A minibinder for a PLD phosphodiesterase domain-containing protein

An isoleucine on a loop offers a greasy side chain amid the lysines of the binding site on this target, a PLD phosphodiesterase domain-containing protein from Nitrososphaerota. Every structure and binding effect described here is predicted by computation, not measured.

Target sequence: MDDFSLGNVQSIGASGKVWMGHGAIDIADLLFDELDKATKSIQISSYSTGNISNEMTRFFKVLKDKLADPPMKINIILNDDGKKTVTPFARKQIDKLQSYKPEQFFPQYFKSTKIRNTYKILHAKIIVIDKTTALVGSANISKGALDSNYEIMLKIVGDTPKILSKMLTTLSEEIKLGRA

Starting minibinder: SVYMGVYQEGSLILVGVYDEDDGETDVFQAKLKNGEYDNAEEVDAETKVDEIDGKKVAIVTYKDEEYILYLKEV

Folding the sequences together gives this model.
């Protein structure tokens, strides 16, 4: 078995009643268990963030708890369509985290705009933890995705998390420079 | 710990989020869409956390009316 390839999928998270029972674990359990393990960095990309719910409130609470550790850095890039992909609740929580630890929490917004009949969005749902673990799949950070929609989330280790970390860092820099 | 509570009567939905670490309760007025809260906007409300029959509550005063939100840990 080649352990030095791009990596391996260690587990599969799912939501959606019919998909449970095929060796997948609950997608919310996977997400929160892996976030809880983070010690150095969390990098997040999501198309949307959900409205107020137990799941969303828990998500932001976990990020707040992680920020209590001075070495922790959290970067989050969200698609912002100017209307609904970033909800007022999510915006409030992000602003609170930024005020709480401005040297550790770095939110950015990818402005989805139409240029010359081409519409660009940030649609990737990626979470990279400590540059050693990646959670990648269909699930936005929302109650529906974590509770009831048919979603998957793959836990990937090896070289893939490092590549995804670099990809997210590159996007973050392009946004800062006004080129994304 | 963080707690969430909901008061719902007809079209009025108030959602409270109480963060025990900072003692703040944020209150949102929301609508229900497809089983999820939608268009939740923070409202200006006076809040106090208390206990009724051993259950944690947020007492919310909003537009001169008092509402009791039973809090559950998130």
């Amino acid at each position: 078995m080649d352990d030095f390839s791009l990596g391996n999928v260690q587990s599969i998270g799912a939501s959606g009643k019919v998909w449970m029972g095929h060796g997948a674990i609950d997608i919310a359990d996977l997400l929160f268990d892996e976030l809880d393990k983070a010690t150095k960095s969390i990098q997040i990309s999501s198309y949307s963030t959900g409205n107020i719910s137990n799941e969303m409130t828990r998500f932001f609470k976990v990020l707040k708890d992680k920020l209590a550790d001075p070495p922790m850095k959290i970067n989050i890039i969200l698609n912002d369509d100017g209307k609904k992909t970033v909800t007022p609740f999510a915006r409030k929580q992000i602003d609170k985290l930024q005020s709480y630890k401005p040297e550790q929490f770095f939110p950015q917004y990818f402005k989805s705009t139409k240029i010359r009949n081409t519409y660009k969005i940030l649609h990737a749902k990626i979470i990279v933890i400590d540059k050693t673990t990646a959670l990648v799949g269909s699930a936005n950070i929302s109650k529906g995705a974590l509770d009831s929609n048919y979603e998957i989330m793959l836990k990937i280790v090896g070289d893939t998390p490092k590549i995804l970390s670099k990809m997210l860092t590159t996007l973050s820099e392009e946004i800062k420079l006004g080129r994304a | 710990s963080v707690y969430m509570g909901v008061y719902q009567e007809g079209s009025l939905i108030l959602v409270g989020v109480y963060d025990e670490d900072d003692g703040e309760t944020d209150v949102f007025q929301a609508k229900l869409k497809n089983g999820e809260y939608d268009n939740a906007e923070e409202v200006d409300a006076e809040t106090k956390v208390d206990e009724i029959d051993g259950k944690k509550v947020a007492i919310v005063t909003y537009k001169d009316e008092e509402y009791i939100l039973y809090l559950k840990e998130v």

That isoleucine is the target's I52, and the binder's V15, V17, F28 and Y37 initially gather around it. Nearby target helices present F89 and the lysines K61, K64, K92 and K96. Each step alters the best design so far and is compared with it. Below, positions up to 42 are the binder's, as is V74; all others are the target's.

Step 1. F28->W gives a large predicted gain and is kept. On the binder's third strand, phenylalanine lies against the target's I52 and F89. Tryptophan retains those partners and also reaches P88 and K92, so its broader ring probably buries more nonpolar surface. Elsewhere, D19 and D21 form salt bridges with K61.

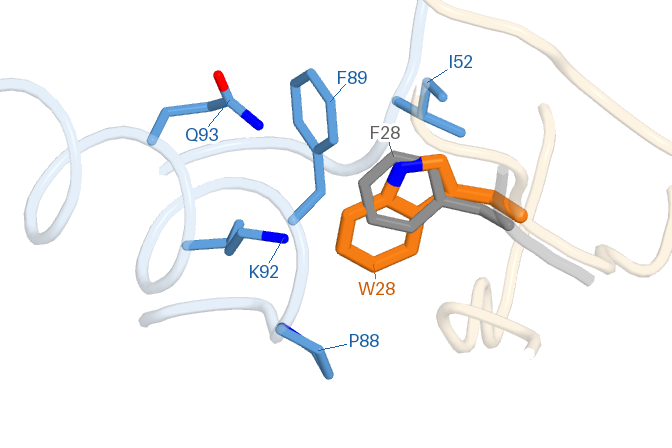
F28->W near target I52, P88, F89, K92 and Q93, with the old side chain gray, the new one orange and target residues blue. Only one of the repeated predictions is pictured each time, with dashes for its possible hydrogen bonds; the discussion ignores those that don't recur across predictions.

Step 2. V17->L + E36->V underperforms in silico and is dropped. On strand 2, leucine extends beyond I52 to T57 and F89. On strand 5, valine still meets K143 but cannot make glutamate's hydrogen bond to the G144 backbone. Salt bridges from D19 to K61 and D22 to K64 also disappear. The polar losses may outweigh the added packing.

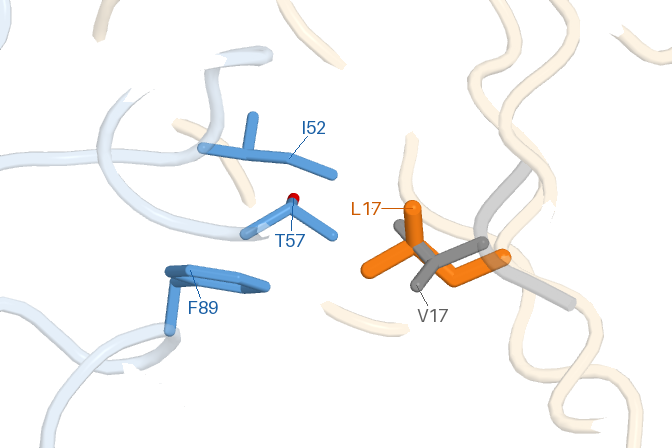
V17->L with target I52, T57 and F89.

Step 3. With V15->L + D19->N + D38->N, predicted binding is reduced, and none is retained. Position 15 still meets I52, and position 38 still only grazes N51. Neutral N19, on strand 2, trades salt bridges with K61 and K64 for a hydrogen bond to K64, while D21 and D22 lose their lysine pairings. Removing negative charge beside lysines is a plausible cost.

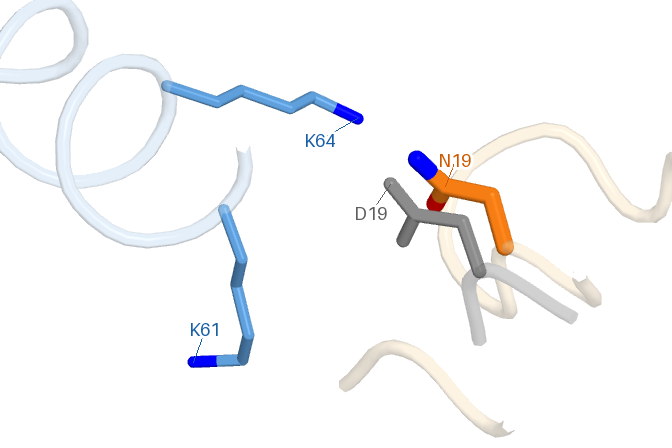
D19->N with target K61 and K64.

Step 4. M4->W + E42->P scores far below the best design so far and is discarded. On strand 1, tryptophan keeps methionine's contacts with S53 and N54 and adds a hydrogen bond to N54. Proline gives up E42's salt bridge with K92 and may constrain its loop awkwardly. Either substitution could be responsible.

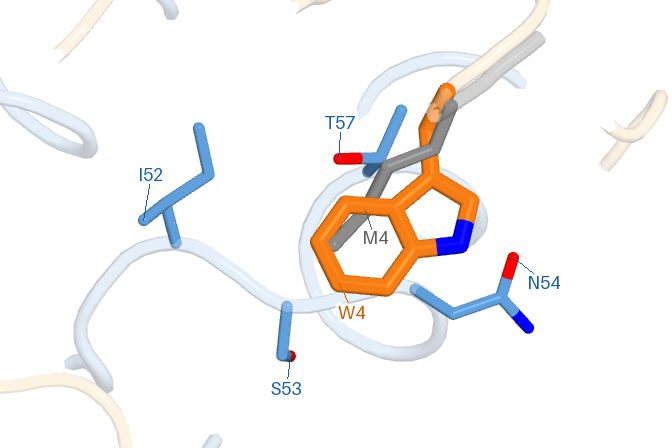
M4->W with target I52, S53, N54 and T57.

Step 5. D26->N + W28->M is predicted to weaken binding, so both are set aside. On strand 3, asparagine only brushes K96, where aspartate made a salt bridge. Methionine holds I52 and F89 but falls short of P88 and K92, and E42 also loses K92. Undoing tryptophan's reach probably contributes.

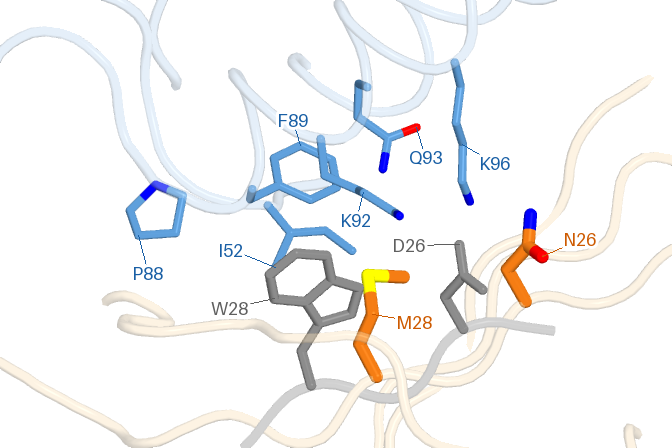
W28->M and D26->N with target I52, P88, F89, K92, Q93 and K96.

Step 6. G16->A leaves predicted binding essentially unchanged, and glycine stays. Neither residue makes lasting target contact from this strand 2 position. A salt bridge appears between E24 and K96 without evident benefit.

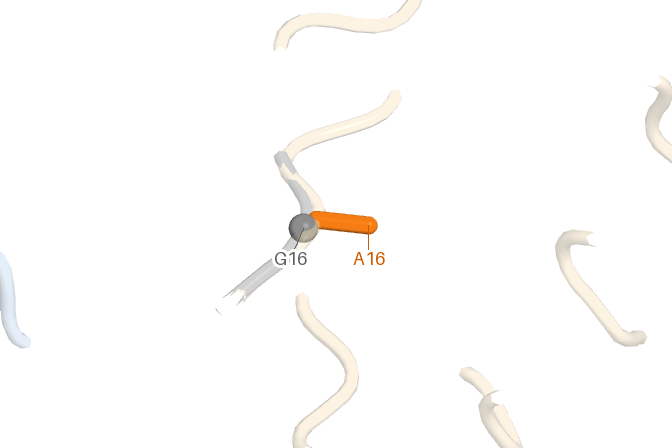
G16->A, with no target residue close enough to draw.

Step 7. M4->F + T25->V outperforms the best design so far in silico and replaces it. Phenylalanine covers S53 and N54 as methionine did, perhaps more snugly with its flat, rigid ring. Position 25 stays off the target, though valine suits a strand and might steady it. D19 and D21 leave K61, while D21 gains K64 and D22 gains K96. Neither substitution can take sole credit.

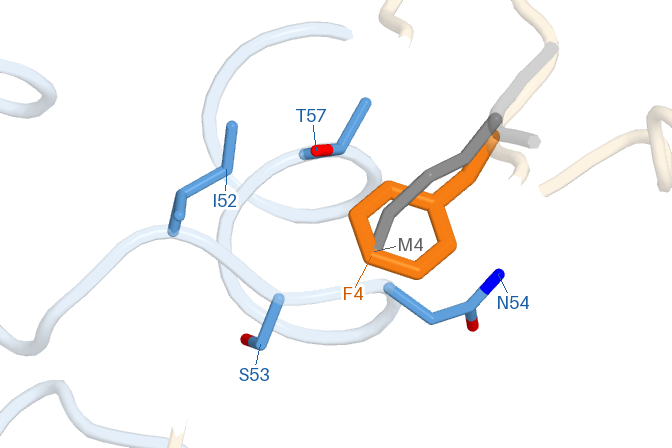
M4->F with target I52, S53, N54 and T57.

Step 8. V2->T + V17->Q brings a large predicted loss and goes no further. On strand 1, threonine touches K61 as valine did. Glutamine keeps T57 and F89 and hydrogen bonds to T57 and Q93, but leaves I52. A polar group in this greasy patch must shed water, a cost the new bonds may not repay.

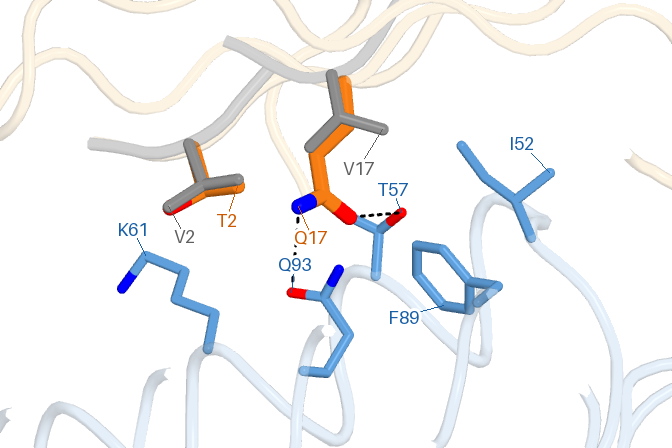
V17->Q and V2->T with target I52, T57, K61, F89 and Q93.

Step 9. E9->K + N39->D + E41->V is predicted to strengthen binding, and all three are carried forward. Position 9, on strand 1, never settles against the target. In the loop, position 39 skims N51 before and after, and position 41 loses a faint touch with P88. The contacts do not explain the gain.

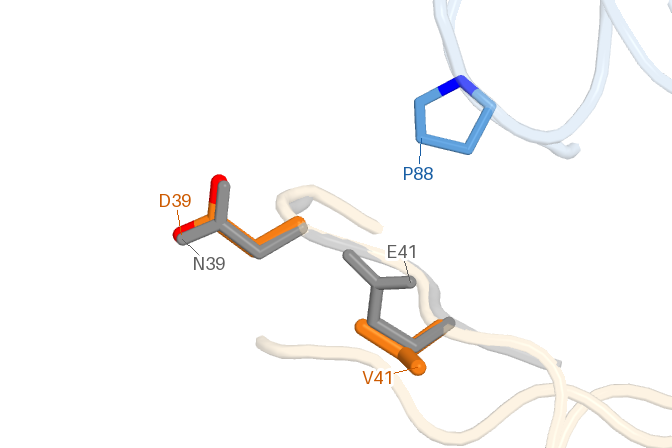
N39->D and E41->V with target P88.

Step 10. For V17->I + D19->E, predicted binding is reduced, so neither stays. Isoleucine adds T57 to I52 and F89, and the longer glutamate reaches K96 as well as K64. However, D21 loses K64, and D26 and E42 lose contacts with K92. Lengthening these side chains may disturb their neighbors' fit.

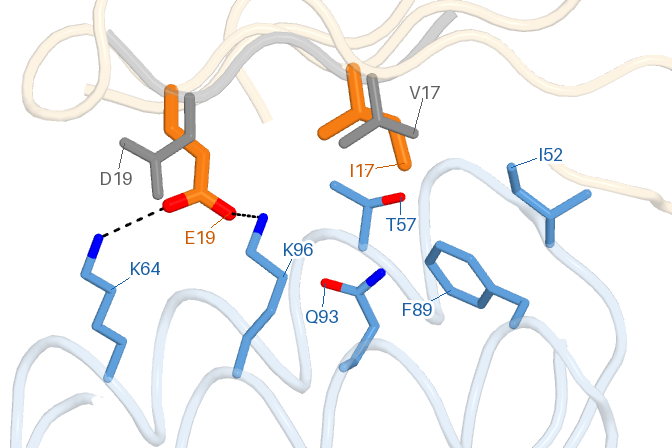
V17->I and D19->E with target I52, T57, K64, F89, Q93 and K96.

Step 11. F4->D + D26->F + D38->E scores far below the best design so far and is abandoned. The complex cannot be modelled reliably, so the new contacts are unknown. The substitutions remove the ring over S53 and N54 and the acid paired with K92 and K96, and lengthen a residue at the fringe of N51. The first two seem the likelier causes.

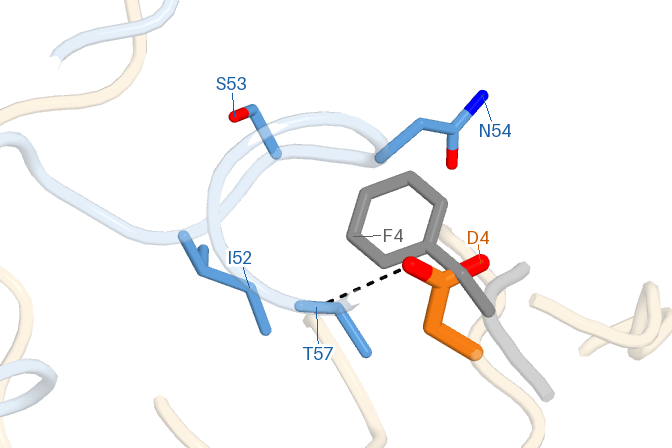
F4->D with target I52, S53, N54 and T57.

Step 12. V2->I + D26->Q yields a predicted gain and becomes the best design so far. Isoleucine stays against K61. Glutamine surrenders aspartate's salt bridges with K92 and K96, instead lying along K92 and hydrogen bonding to Q93. E24 takes up both lysines and D19 adds K96, which may be why this charge can be spared.

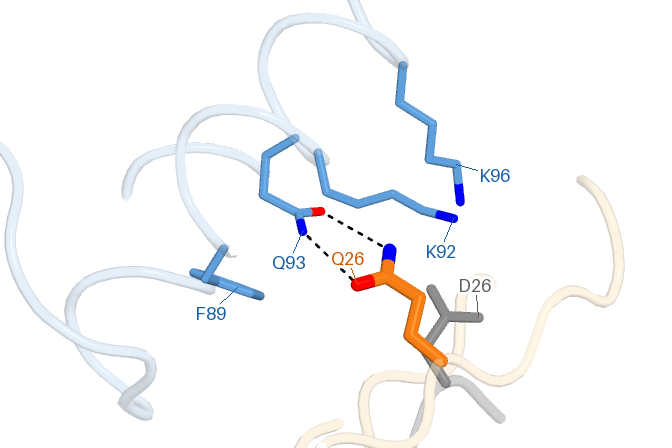
D26->Q with target F89, K92, Q93 and K96.

Step 13. W28->Y is predicted to weaken binding sharply, and tryptophan remains. Like phenylalanine and methionine, tyrosine meets I52 and F89 but misses P88 and K92. The salt bridges just gained by E24 and D19 vanish too. This lone substitution suggests that the position needs tryptophan's breadth, beyond simply an aromatic ring.

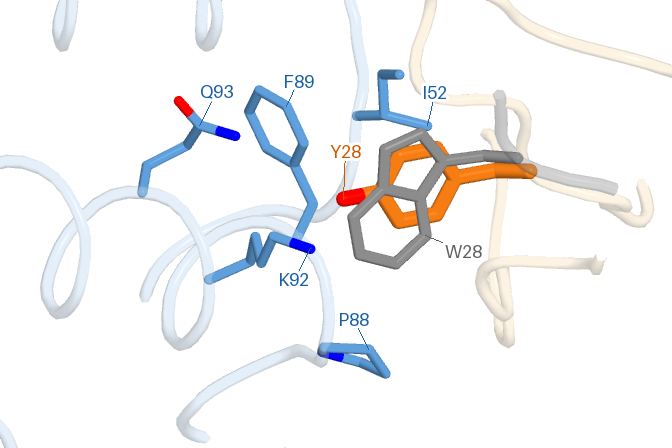
W28->Y with target I52, P88, F89, K92 and Q93.

Step 14. F4->Y + Q26->L underperforms badly in silico and is not adopted. Tyrosine keeps S53 and N54. Leucine cannot hydrogen bond to Q93 and only grazes K92 and K96, while E24 loses both lysines and D19 loses K96. A greasy residue probably suits this polar patch poorly, though tyrosine's hydroxyl may share the blame.

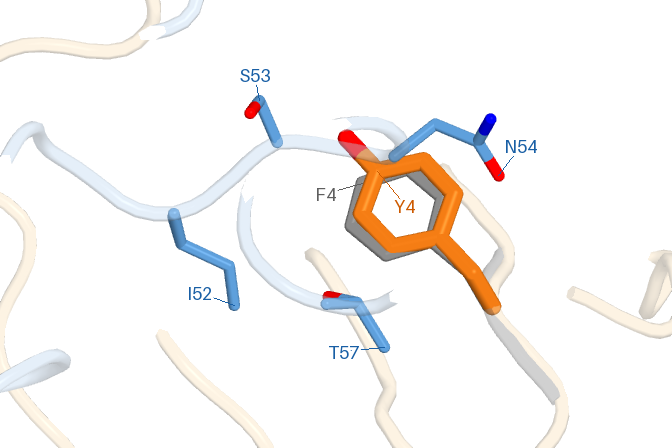
F4->Y with target I52, S53, N54 and T57.

Step 15. After I2->F, predicted binding is about the same, and isoleucine is retained. The ring spreads from K61 to T57 and K64, but D19 loses K96 and E42 no longer lies against K92. The position evidently accepts extra bulk without rewarding it.

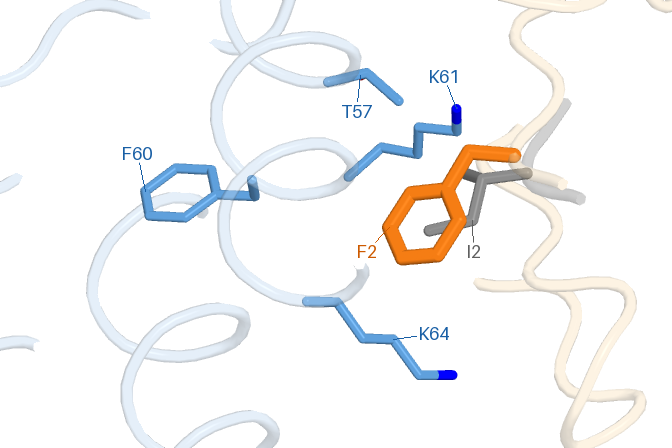
I2->F with target T57, F60, K61 and K64.

Step 16. A large predicted loss follows I2->E + F4->P + D19->S, and all are discarded. Glutamate rests against T57 and K61 without forming a salt bridge. Proline keeps N54, loses S53 and tends to disrupt strands. Serine gives up the salt bridges to K64 and K96, and V17 leaves F89. Several costs probably combine.

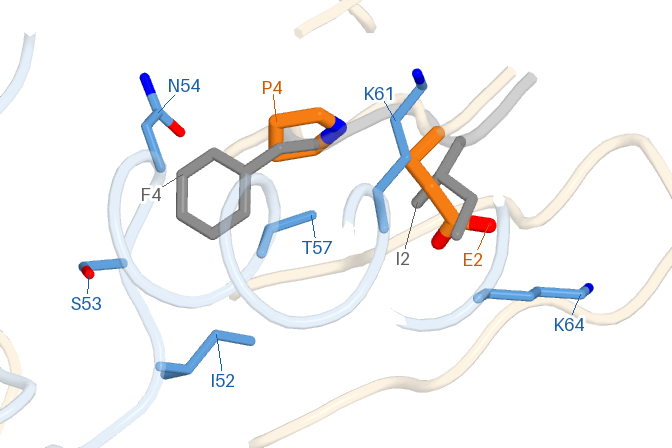
F4->P and I2->E with target I52, S53, N54, T57, K61 and K64.

Step 17. Y37->V scores below the best design so far, so tyrosine stays. On strand 5, tyrosine by now only brushes N51 and I52. Valine sits against N51, and neighboring E36 loses its hydrogen bond to that residue. The ring may help position the strand despite making little direct contact.

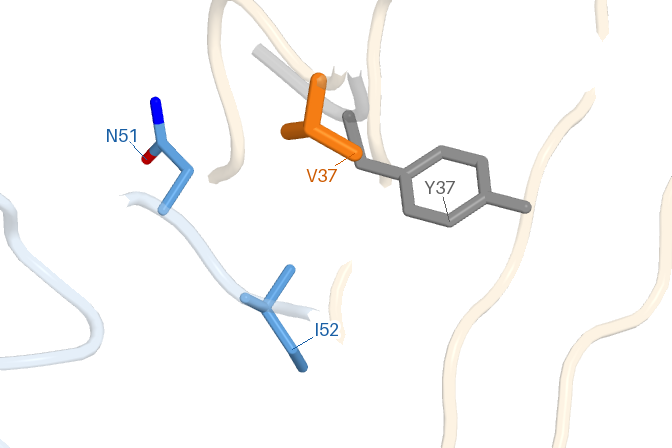
Y37->V with target N51 and I52.

Step 18. With D21->A + E36->Q, predicted binding is reduced, and neither is kept. In the loop, alanine cannot maintain D21's salt bridge with K64. Glutamine exchanges E36's hydrogen bond to N51 for contact with K143, while D38 bonds to N51 instead. Losing acids near a lysine-rich surface again seems costly.

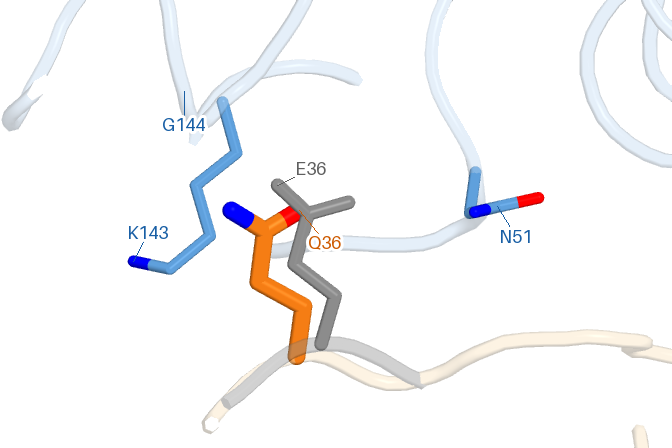
E36->Q with target N51, K143 and G144.

The best design overall comes from step 12 and scores far above the start, with a confidently predicted interface. It carries V2->I + M4->F + E9->K + T25->V + D26->Q + F28->W + N39->D + E41->V.

Final minibinder: SIYFGVYQKGSLILVGVYDEDDGEVQVWQAKLKNGEYDDAVEVDAETKVDEIDGKKVAIVTYKDEEYILYLKEV

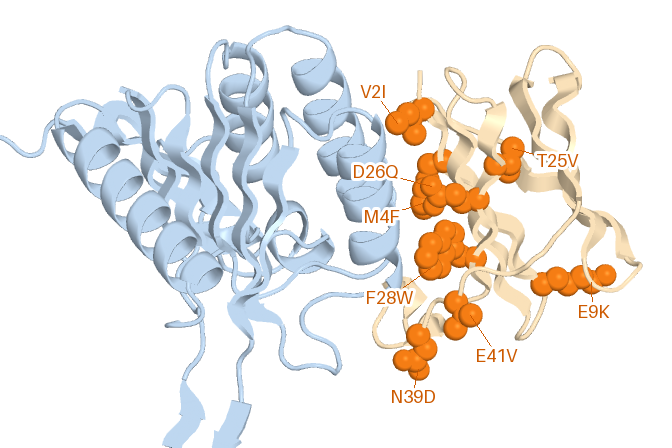
The final complex, with the target pale blue, the binder pale orange and side chains that differ from the start as orange spheres.

For this target, the predictions favor a nonpolar center bordered by acids. The clearest preference is tryptophan at binder position 28, spanning the target's I52, P88, F89 and K92. Tyrosine at 37 is also supported by a single substitution, and position 2 accepts isoleucine or phenylalanine against K61. With less certainty, because they were changed in groups, the predictions favor valines at 15 and 17 beside I52 and F89, phenylalanine at 4 over S53 and N54, and glutamine at 26 facing Q93. Around these, acids at 19, 21, 22, 24 and 42 pair with K64, K92 and K96, and E36 bonds to N51.

The predictions argue against shrinking positions 28 or 37. They also disfavor combinations that put a polar residue at 17, a greasy one at 26, aspartate or proline at 4, or neutral residues at 19, 21, 36 or 42. An added contact is not enough on its own: what it displaces elsewhere matters too.